Nanobody designs against a DUF86 domain-containing protein

Target, from an unclassified Rhizobium: MSASKAPLLRLRHIRDELDWILPTFHDVSFESFAADIVQIRAAERGLLIISEAAKALPIDMLDSYPQIEWHAVRSIGNLLRHEYERVEPRTLWRTVTVSLPRLSVVIDKMLADQAG

Starting nanobody, numbered sequentially rather than by an antibody scheme: EVQLVESGGGLVQPGGSLRLSCAASGSFDINAIKAWYRQAPGKGRELVAGILDDGEIVYADSVKGRFTISRDNAKNTLYLQMNSLRPEDTAVYYCAFLDLGRSGRNRRDYWGQGTLVTVSS

Predicted structure:
């Protein structure tokens, strides 16, 4: 039996990353994003952390929130680690400006369900 | 807590040189991204140069070959050597230390107050 509290901790890790990502990239154009390698690296790091935390969540929990494609969330970290398989900037930008706001809503619901 | 203080700005003629310094005090992650940004009047803030979390050095295309970023870890100081300055380099230059965090730890961004560089005849 694993050391229990882990799902709540993993959800909080995801929430922590979303808390800075969403306002950082709100209304950021692709051109501005692509021109700032520091912001690209920050986005990649944030996504890696989110992906790692999602890998540690119980599958039974994830099955209760099918509106999120959890396989994609869980696997993007592997792609980001591979030096010659870089995520294209437009895909990264779309992820942080469109996909992560949607994930944020579900993470908040998951956190509330864990408290209840 | 981290404090960043920029210095070295001033008025210089086109073709001249300036060296900006950013003194950091306090405790910060040695692997934080260290960068110079600039903001010209009426424009957004833009990246000039950075030392990334893996040590890679990057430059904006507009400054490549003219500007050199460096650091002195013993003095906790970041530098920007600016050569062959042009009027379009006129801006307030900001030092930034960007701690991207570890798993379960919040991101922390530290910014200086800026130093003005004016390139004019």
């Amino acid at each position: 039996m694993s050391a229990s509290k882990a799902p709540l901790l993993r959800l909080r890790h995801i929430r922590d990353e979303l808390d800075w990502i969403l306002p950082t990239f709100h209304d950021v154009s692709f051109e501005s994003f692509a021109a700032d390698i520091v912001q690209i690296r920050a986005a990649e790091r944030g996504l890696l952390i989110i992906s790692e935390a999602a890998k540690a969540l119980p599958i039974d929990m994830l099955d209760s929130y099918p509106q999120i494609e959890w396989h994609a969330v869980r696997s993007i970290g592997n792609l980001l680690r591979h030096e010659y398989e870089r995520v294209e900037p437009r895909t990264l930008w779309r992820t942080v400006t469109v996909s992560l706001p949607r994930l944020s809503v579900v993470i908040d619901k998951m956190l509330a369900d864990q408290a209840g | 807590e981290v404090q960043l203080v920029e210095s070295g700005g001033g008025l210089v003629q086109p073709g001249g040189s300036l060296r900006l310094s950013c003194a950091a005090s306090g405790s910060f992650d040695i692997n934080a991204i260290k960068a110079w940004y600039r903001q010209a009047p009426g424009k957004g803030r833009e990246l000039v140069a950075g030392i990334l979390d893996d040590g890679e050095i990057v430059y904006a295309d507009s400054v490549k070959g003219r500007f050199t970023i460096s650091r002195d870890n013993a003095k906790n100081t970041l530098y920007l050597q600016m050569n062959s300055l042009r009027p379009e380099d006129t801006a307030v230059y900001y030092c930034a230390f960007l701690d991207l965090g570890r798993s379960g730890r919040n991101r922390r961004d530290y910014w200086g107050q800026g130093t003005l560089v004016t390139v004019s005849s």

All structures and effects on binding described here were computed, not measured.

Trial 1. The swap E56R replaced a CDR2 glutamate that formed a salt bridge with target R41. The variant ranked higher and became the template. R56 sat near the like charges of target R41 and R86, so its own contacts did not explain the gain. The benefit may have been indirect: binder I33 and D53 now packed against R41 in place of L52, and binder R107 paired with target E17.

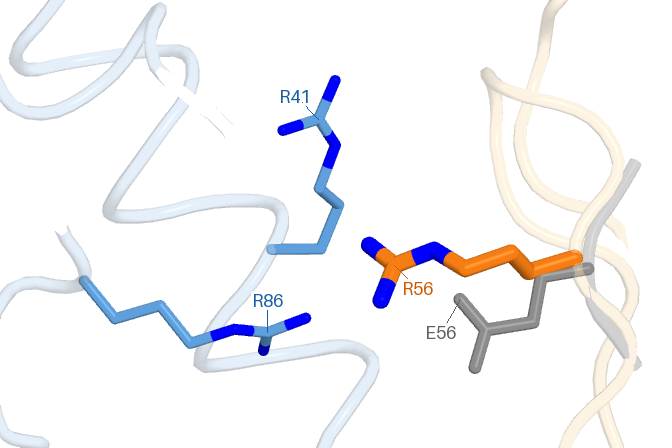
E56R beside target R41 and R86, with the old side chain gray, the new one orange and target residues blue. Dashes in these pictures mark polar contacts in a single prediction; some don't hold up in repeat predictions, and the text doesn't count them.

Trial 2. D53V in CDR2 was paired with S103T in CDR3. D53 had formed salt bridges with target R41 and R45, while S103 had no stable contact. The variant ranked far lower, and no reliable complex was predicted. Removing an acid from between two arginines was a plausible cause, though neither swap was tested alone.

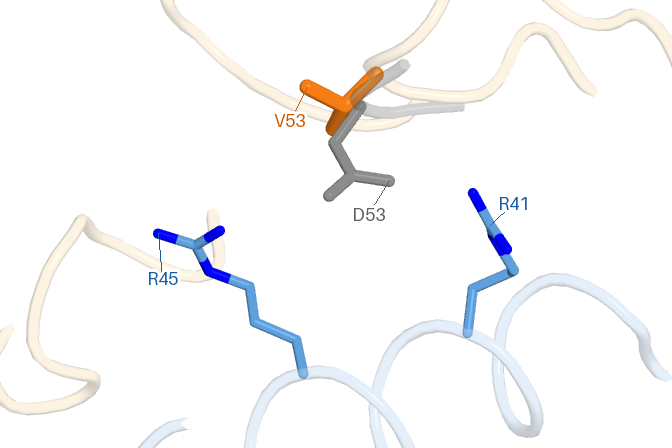
D53V with target R41 and R45.

Trial 3. D53Y, V58M and L100E changed that same aspartate, a CDR2 valine resting on target I37, and a CDR3 leucine lying against target A42 and R45. Computed binding went down sharply. The binder could not be placed with confidence, perhaps because it had lost both the D53 charge and a nonpolar contact at position 100.

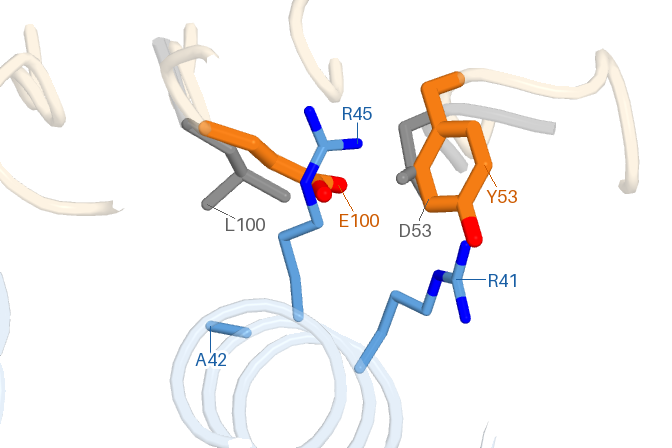
L100E and D53Y laid onto the earlier pose, with target R41, A42 and R45.

Trial 4. A35S in CDR1, L52M and S103I came together. A35 and L52 had only grazed target V38, and S103 had no steady partner. This design ranked higher and took over as the template. S35 made no lasting contact, but M52 packed against target I37, V38 and R41, and I103 reached target H13 and A53. The added nonpolar packing probably helped, although no single swap could be credited.

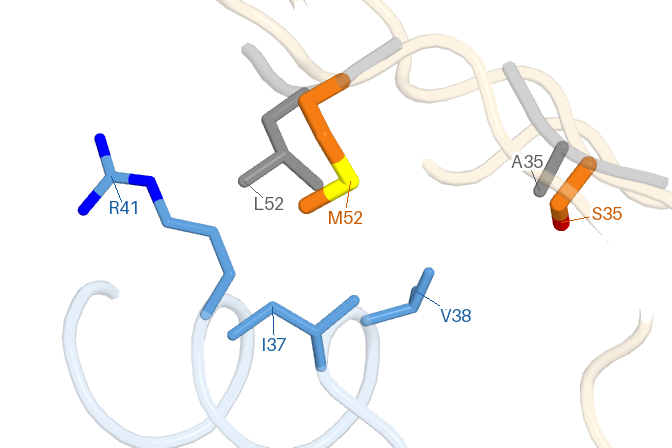
L52M and A35S near target I37, V38 and R41.

Trial 5. G101D and I103G altered two CDR3 residues: G101, whose backbone hydrogen-bonded to target R45, and I103, which lay on target H13 and A53. Computed binding dropped steeply. D101 made a salt bridge with R45 in place of the backbone bond, and G103 just brushed target E17. The new charge pair apparently could not make up for the lost bond and packing.

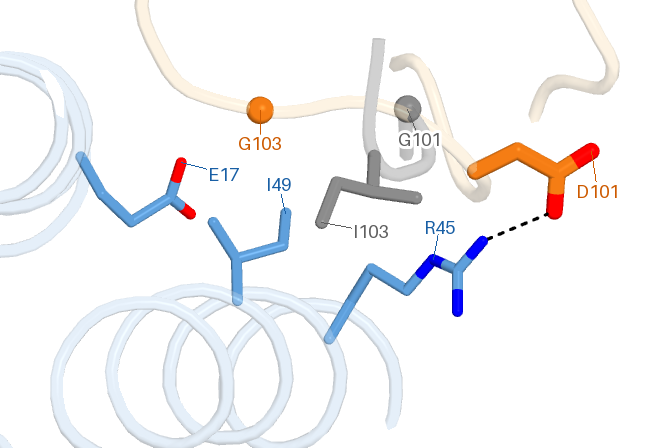
I103G and G101D with target E17, R45 and I49, the old binder laid onto the new pose.

Trial 6. R102D, I103Y and R108I were all in CDR3. R102 had lightly touched target I49, I103 had packed on H13 and A53, and R108 had no regular partner. The result ranked far below the template. D102 and Y103 made only glancing contacts, I108 made no steady one, and binder D109 lost its hydrogen bond to target W20. The loop seemed to sit less snugly.

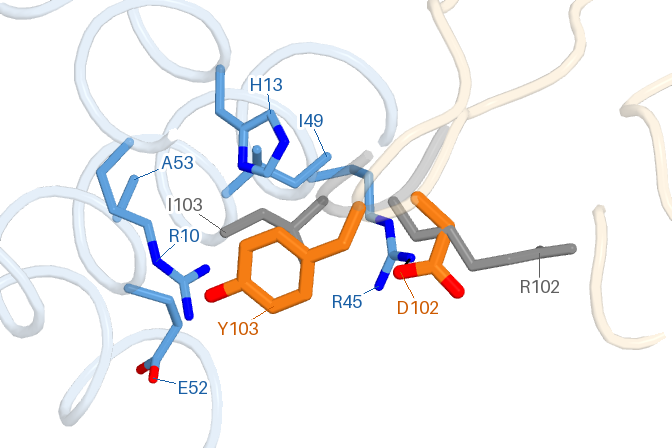
I103Y and R102D with target R10, H13, R45, I49, E52 and A53.

Trial 7. M52I, L100T and G101D replaced the methionine on target I37, V38 and R41, the leucine on R41, A42 and R45, and the glycine bonded to R45. Computed binding went down by a large margin, with no dependable pose. Disturbing adjacent CDR3 contacts to R45 may have been responsible, but the swaps could not be separated.

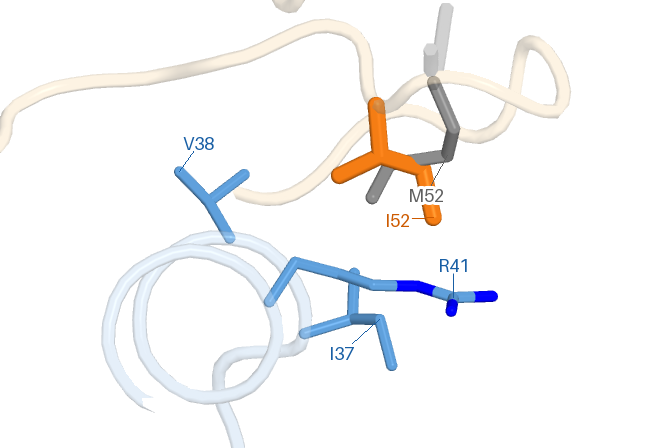
M52I with target I37, V38 and R41.

Trial 8. R102Y and R107V removed two CDR3 arginines. R102 had skimmed target I49, and R107 by now had no steady contact. Computed binding went up, and this became the template. Y102 touched the target only lightly, whereas V107 packed against target E17, W20 and R45 and made backbone hydrogen bonds to E17 and W20. Binder L98, I103 and N106 also gained contacts. A compact nonpolar side chain may have let the loop settle closer.

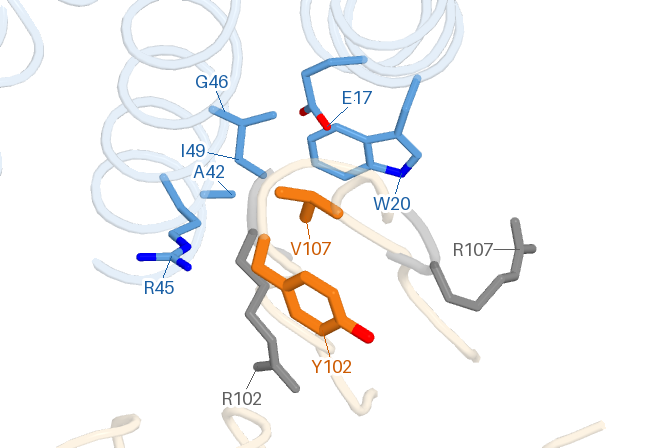
R107V and R102Y with target E17, W20, R45 and I49, the old binder laid onto the new pose.

Trial 9. L98Q, Y102R and R108M were combined in CDR3. L98 had packed on target W20 and A42, while Y102 grazed R45 and I49 and R108 grazed W20. The variant ranked much lower. The pose shifted, Q98 moved onto target V38, and neither R102 nor M108 held a contact. A polar glutamine probably suited the W20 and A42 surface poorly, though the other swaps may have contributed.

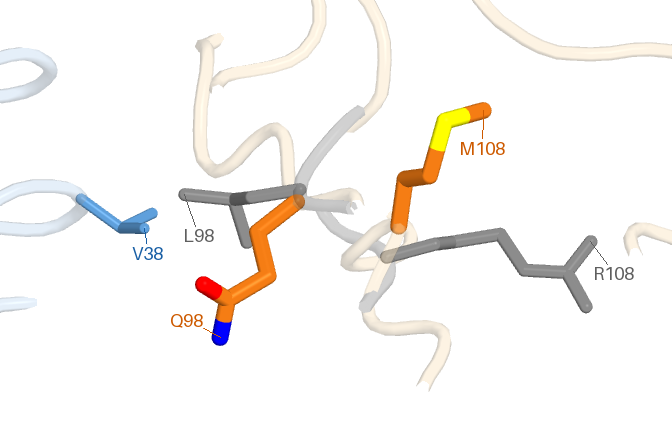
L98Q and R108M with target V38, the old binder laid onto the new pose.

Trial 10. M52L restored the original leucine where methionine lay across target I37, V38 and R41. Computed binding was essentially unchanged, and the template kept M52. L52 packed only on I37, while binder D54 gained a salt bridge to R41, possibly compensating. The methionine's wider reach thus seemed dispensable here.

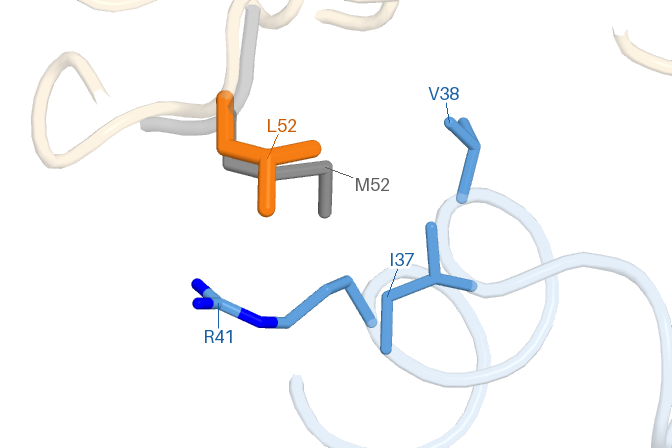
M52L with target I37, V38 and R41.

Trial 11. M52L was repeated together with V107G, which removed the side chain lying on target E17, W20 and R45. The pair ranked lower. L52 again packed only on I37, and G107 kept just a backbone hydrogen bond to W20. Binder L98, I103 and N106 each lost a contact. Since M52L alone had been neutral, the missing valine was the likely cause.

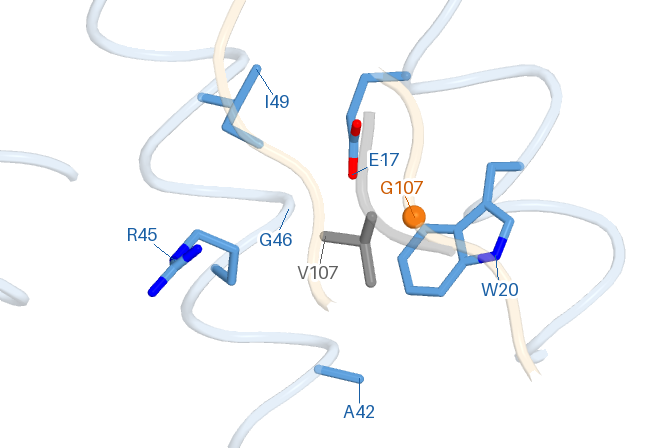
V107G with target E17, W20 and R45.

Trial 12. N106P replaced a CDR3 asparagine that rested against target E17. Computed binding went up, and the proline was carried into the template. P106 packed on both target D16 and E17. Its ring may also have stiffened the loop in a shape that fitted this helix.

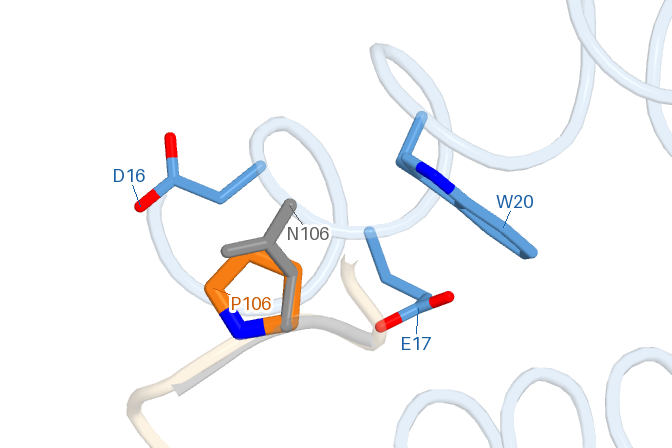
N106P with target D16, E17 and W20.

Trial 13. G101P put a proline at the glycine whose backbone bonded to target R45. This ranked far lower. P101 packed against target R45 and I49, but the hydrogen bond was gone, as it had been with aspartate. The bond probably depended on a close approach or backbone shape that glycine allowed.

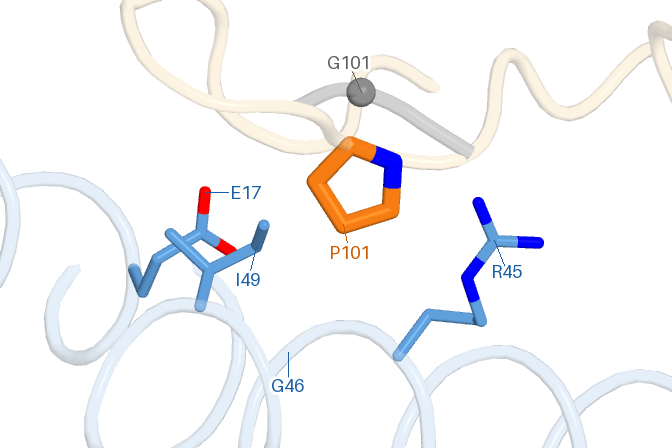
G101P with target E17, R45, G46 and I49.

Trial 14. G101P was combined with I103G, changing both the glycine bonded to target R45 and the isoleucine now packed on target E52. Computed binding fell heavily, and no credible pose emerged. The proline alone had produced a large drop, so the cost of I103G was unclear.

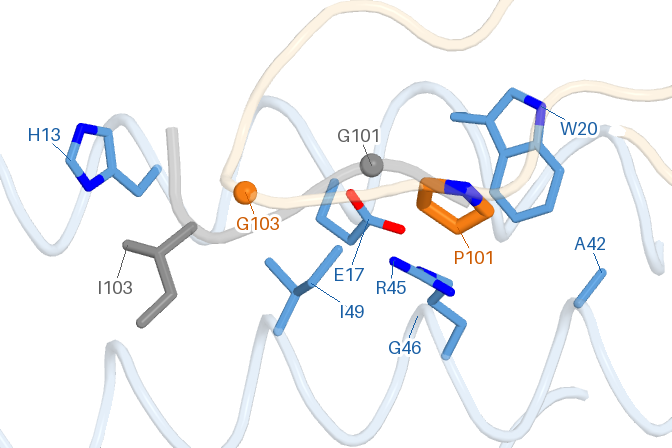
G101P and I103G with target H13, E17, W20, R45 and I49.

Trial 15. G101Q and P106Y replaced the same glycine and the proline on target D16 and E17. The design ranked below the template. Y106 kept both contacts, Q101 packed on target R45 without the backbone bond, and binder I103 left target E52. The missing bond was again a plausible reason, though the tyrosine's share was unknown.

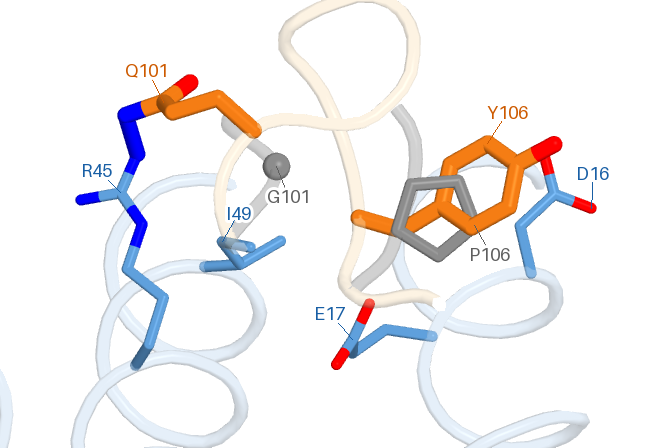
P106Y and G101Q with target D16, E17, R45 and I49.

Trial 16. L100D accompanied P106Y. L100 had packed on target R41 and R45, with a backbone hydrogen bond to R45, and P106 had rested on D16 and E17. The variant ranked far lower and could not be reliably positioned. Position 100 may have needed nonpolar bulk against the arginine stems more than an opposite charge.

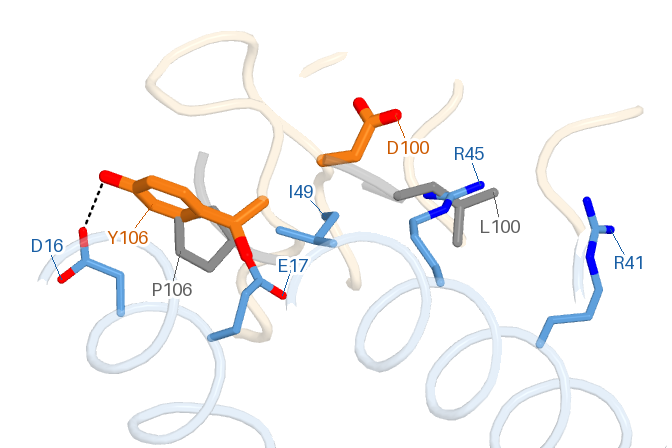
L100D and P106Y with target D16, E17, R41, R45 and I49.

Trial 17. V58F, G101S and G104R changed the valine on target I37, the glycine bonded to R45, and a CDR3 glycine that brushed H13. Computed binding went down substantially. F58 still packed on I37, but S101 and R104 had no stable contacts, and binder M52, L100 and I103 each lost one. Replacing two glycines may have reshaped the loop.

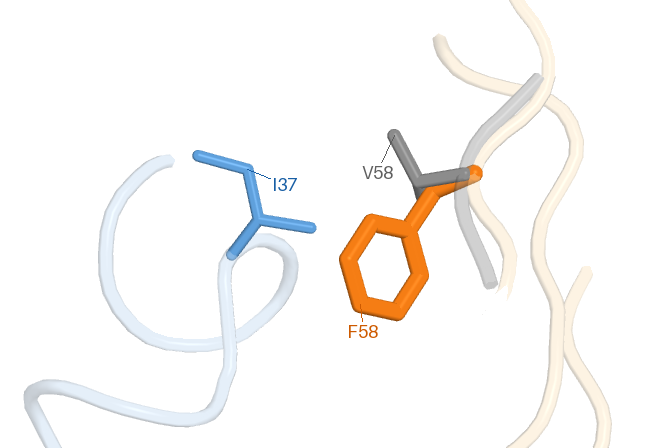
V58F with target I37.

Trial 18. V107R returned arginine to the site where valine packed on target E17, W20 and R45 and bonded to E17 through its backbone. It ranked lower. R107 formed a salt bridge with E17 and still touched W20, but the backbone bond disappeared, and binder L98 and P106 lost packing. As with glycine, the neighbors seemed to fit less well without valine.

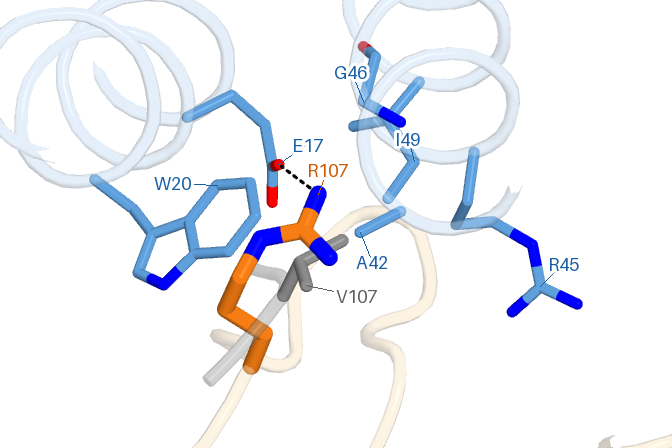
V107R with target E17, W20, A42 and R45.

The best design was the template from trial 12, carrying A35S, L52M, E56R, R102Y, S103I, N106P and R107V. It ranked far higher than the start, with a confidently predicted interface.

Final sequence: EVQLVESGGGLVQPGGSLRLSCAASGSFDINAIKSWYRQAPGKGRELVAGIMDDGRIVYADSVKGRFTISRDNAKNTLYLQMNSLRPEDTAVYYCAFLDLGYIGRPVRDYWGQGTLVTVSS

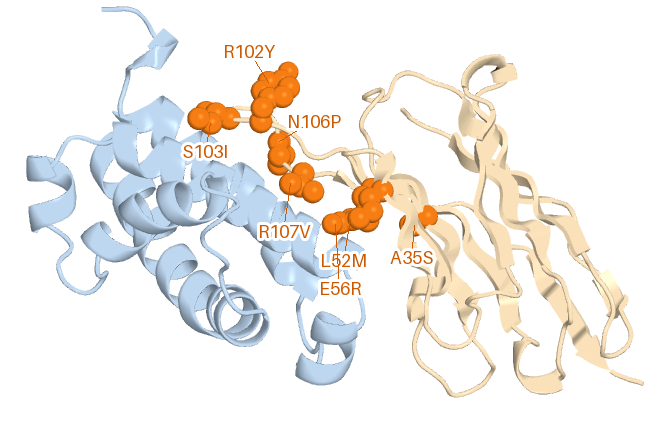
The final complex, with the target pale blue, the binder pale orange and side chains that differ from the start as orange spheres.

Overall, the predictions favored close nonpolar packing and backbone hydrogen bonds from CDR3 to the target's helices. Single swaps supported glycine at binder position 101 beside target R45, valine at 107 against E17, W20 and R45, and proline at 106 on D16 and E17. Combined swaps suggested, less firmly, keeping binder L98 on target W20 and A42, L100 on R41 and R45, I103 near E52, and an acid at 53 facing R41.

Binder I33, Y37, L47 and V58 covered the target stretch from D36 to V38, and D109 hydrogen-bonded to W20, though none was tested alone. Position 52 accepted methionine or leucine. The predictions argued against replacing G101, putting polar residues at 98 or 100, or trading a snug fit for a salt bridge, even on this highly charged surface.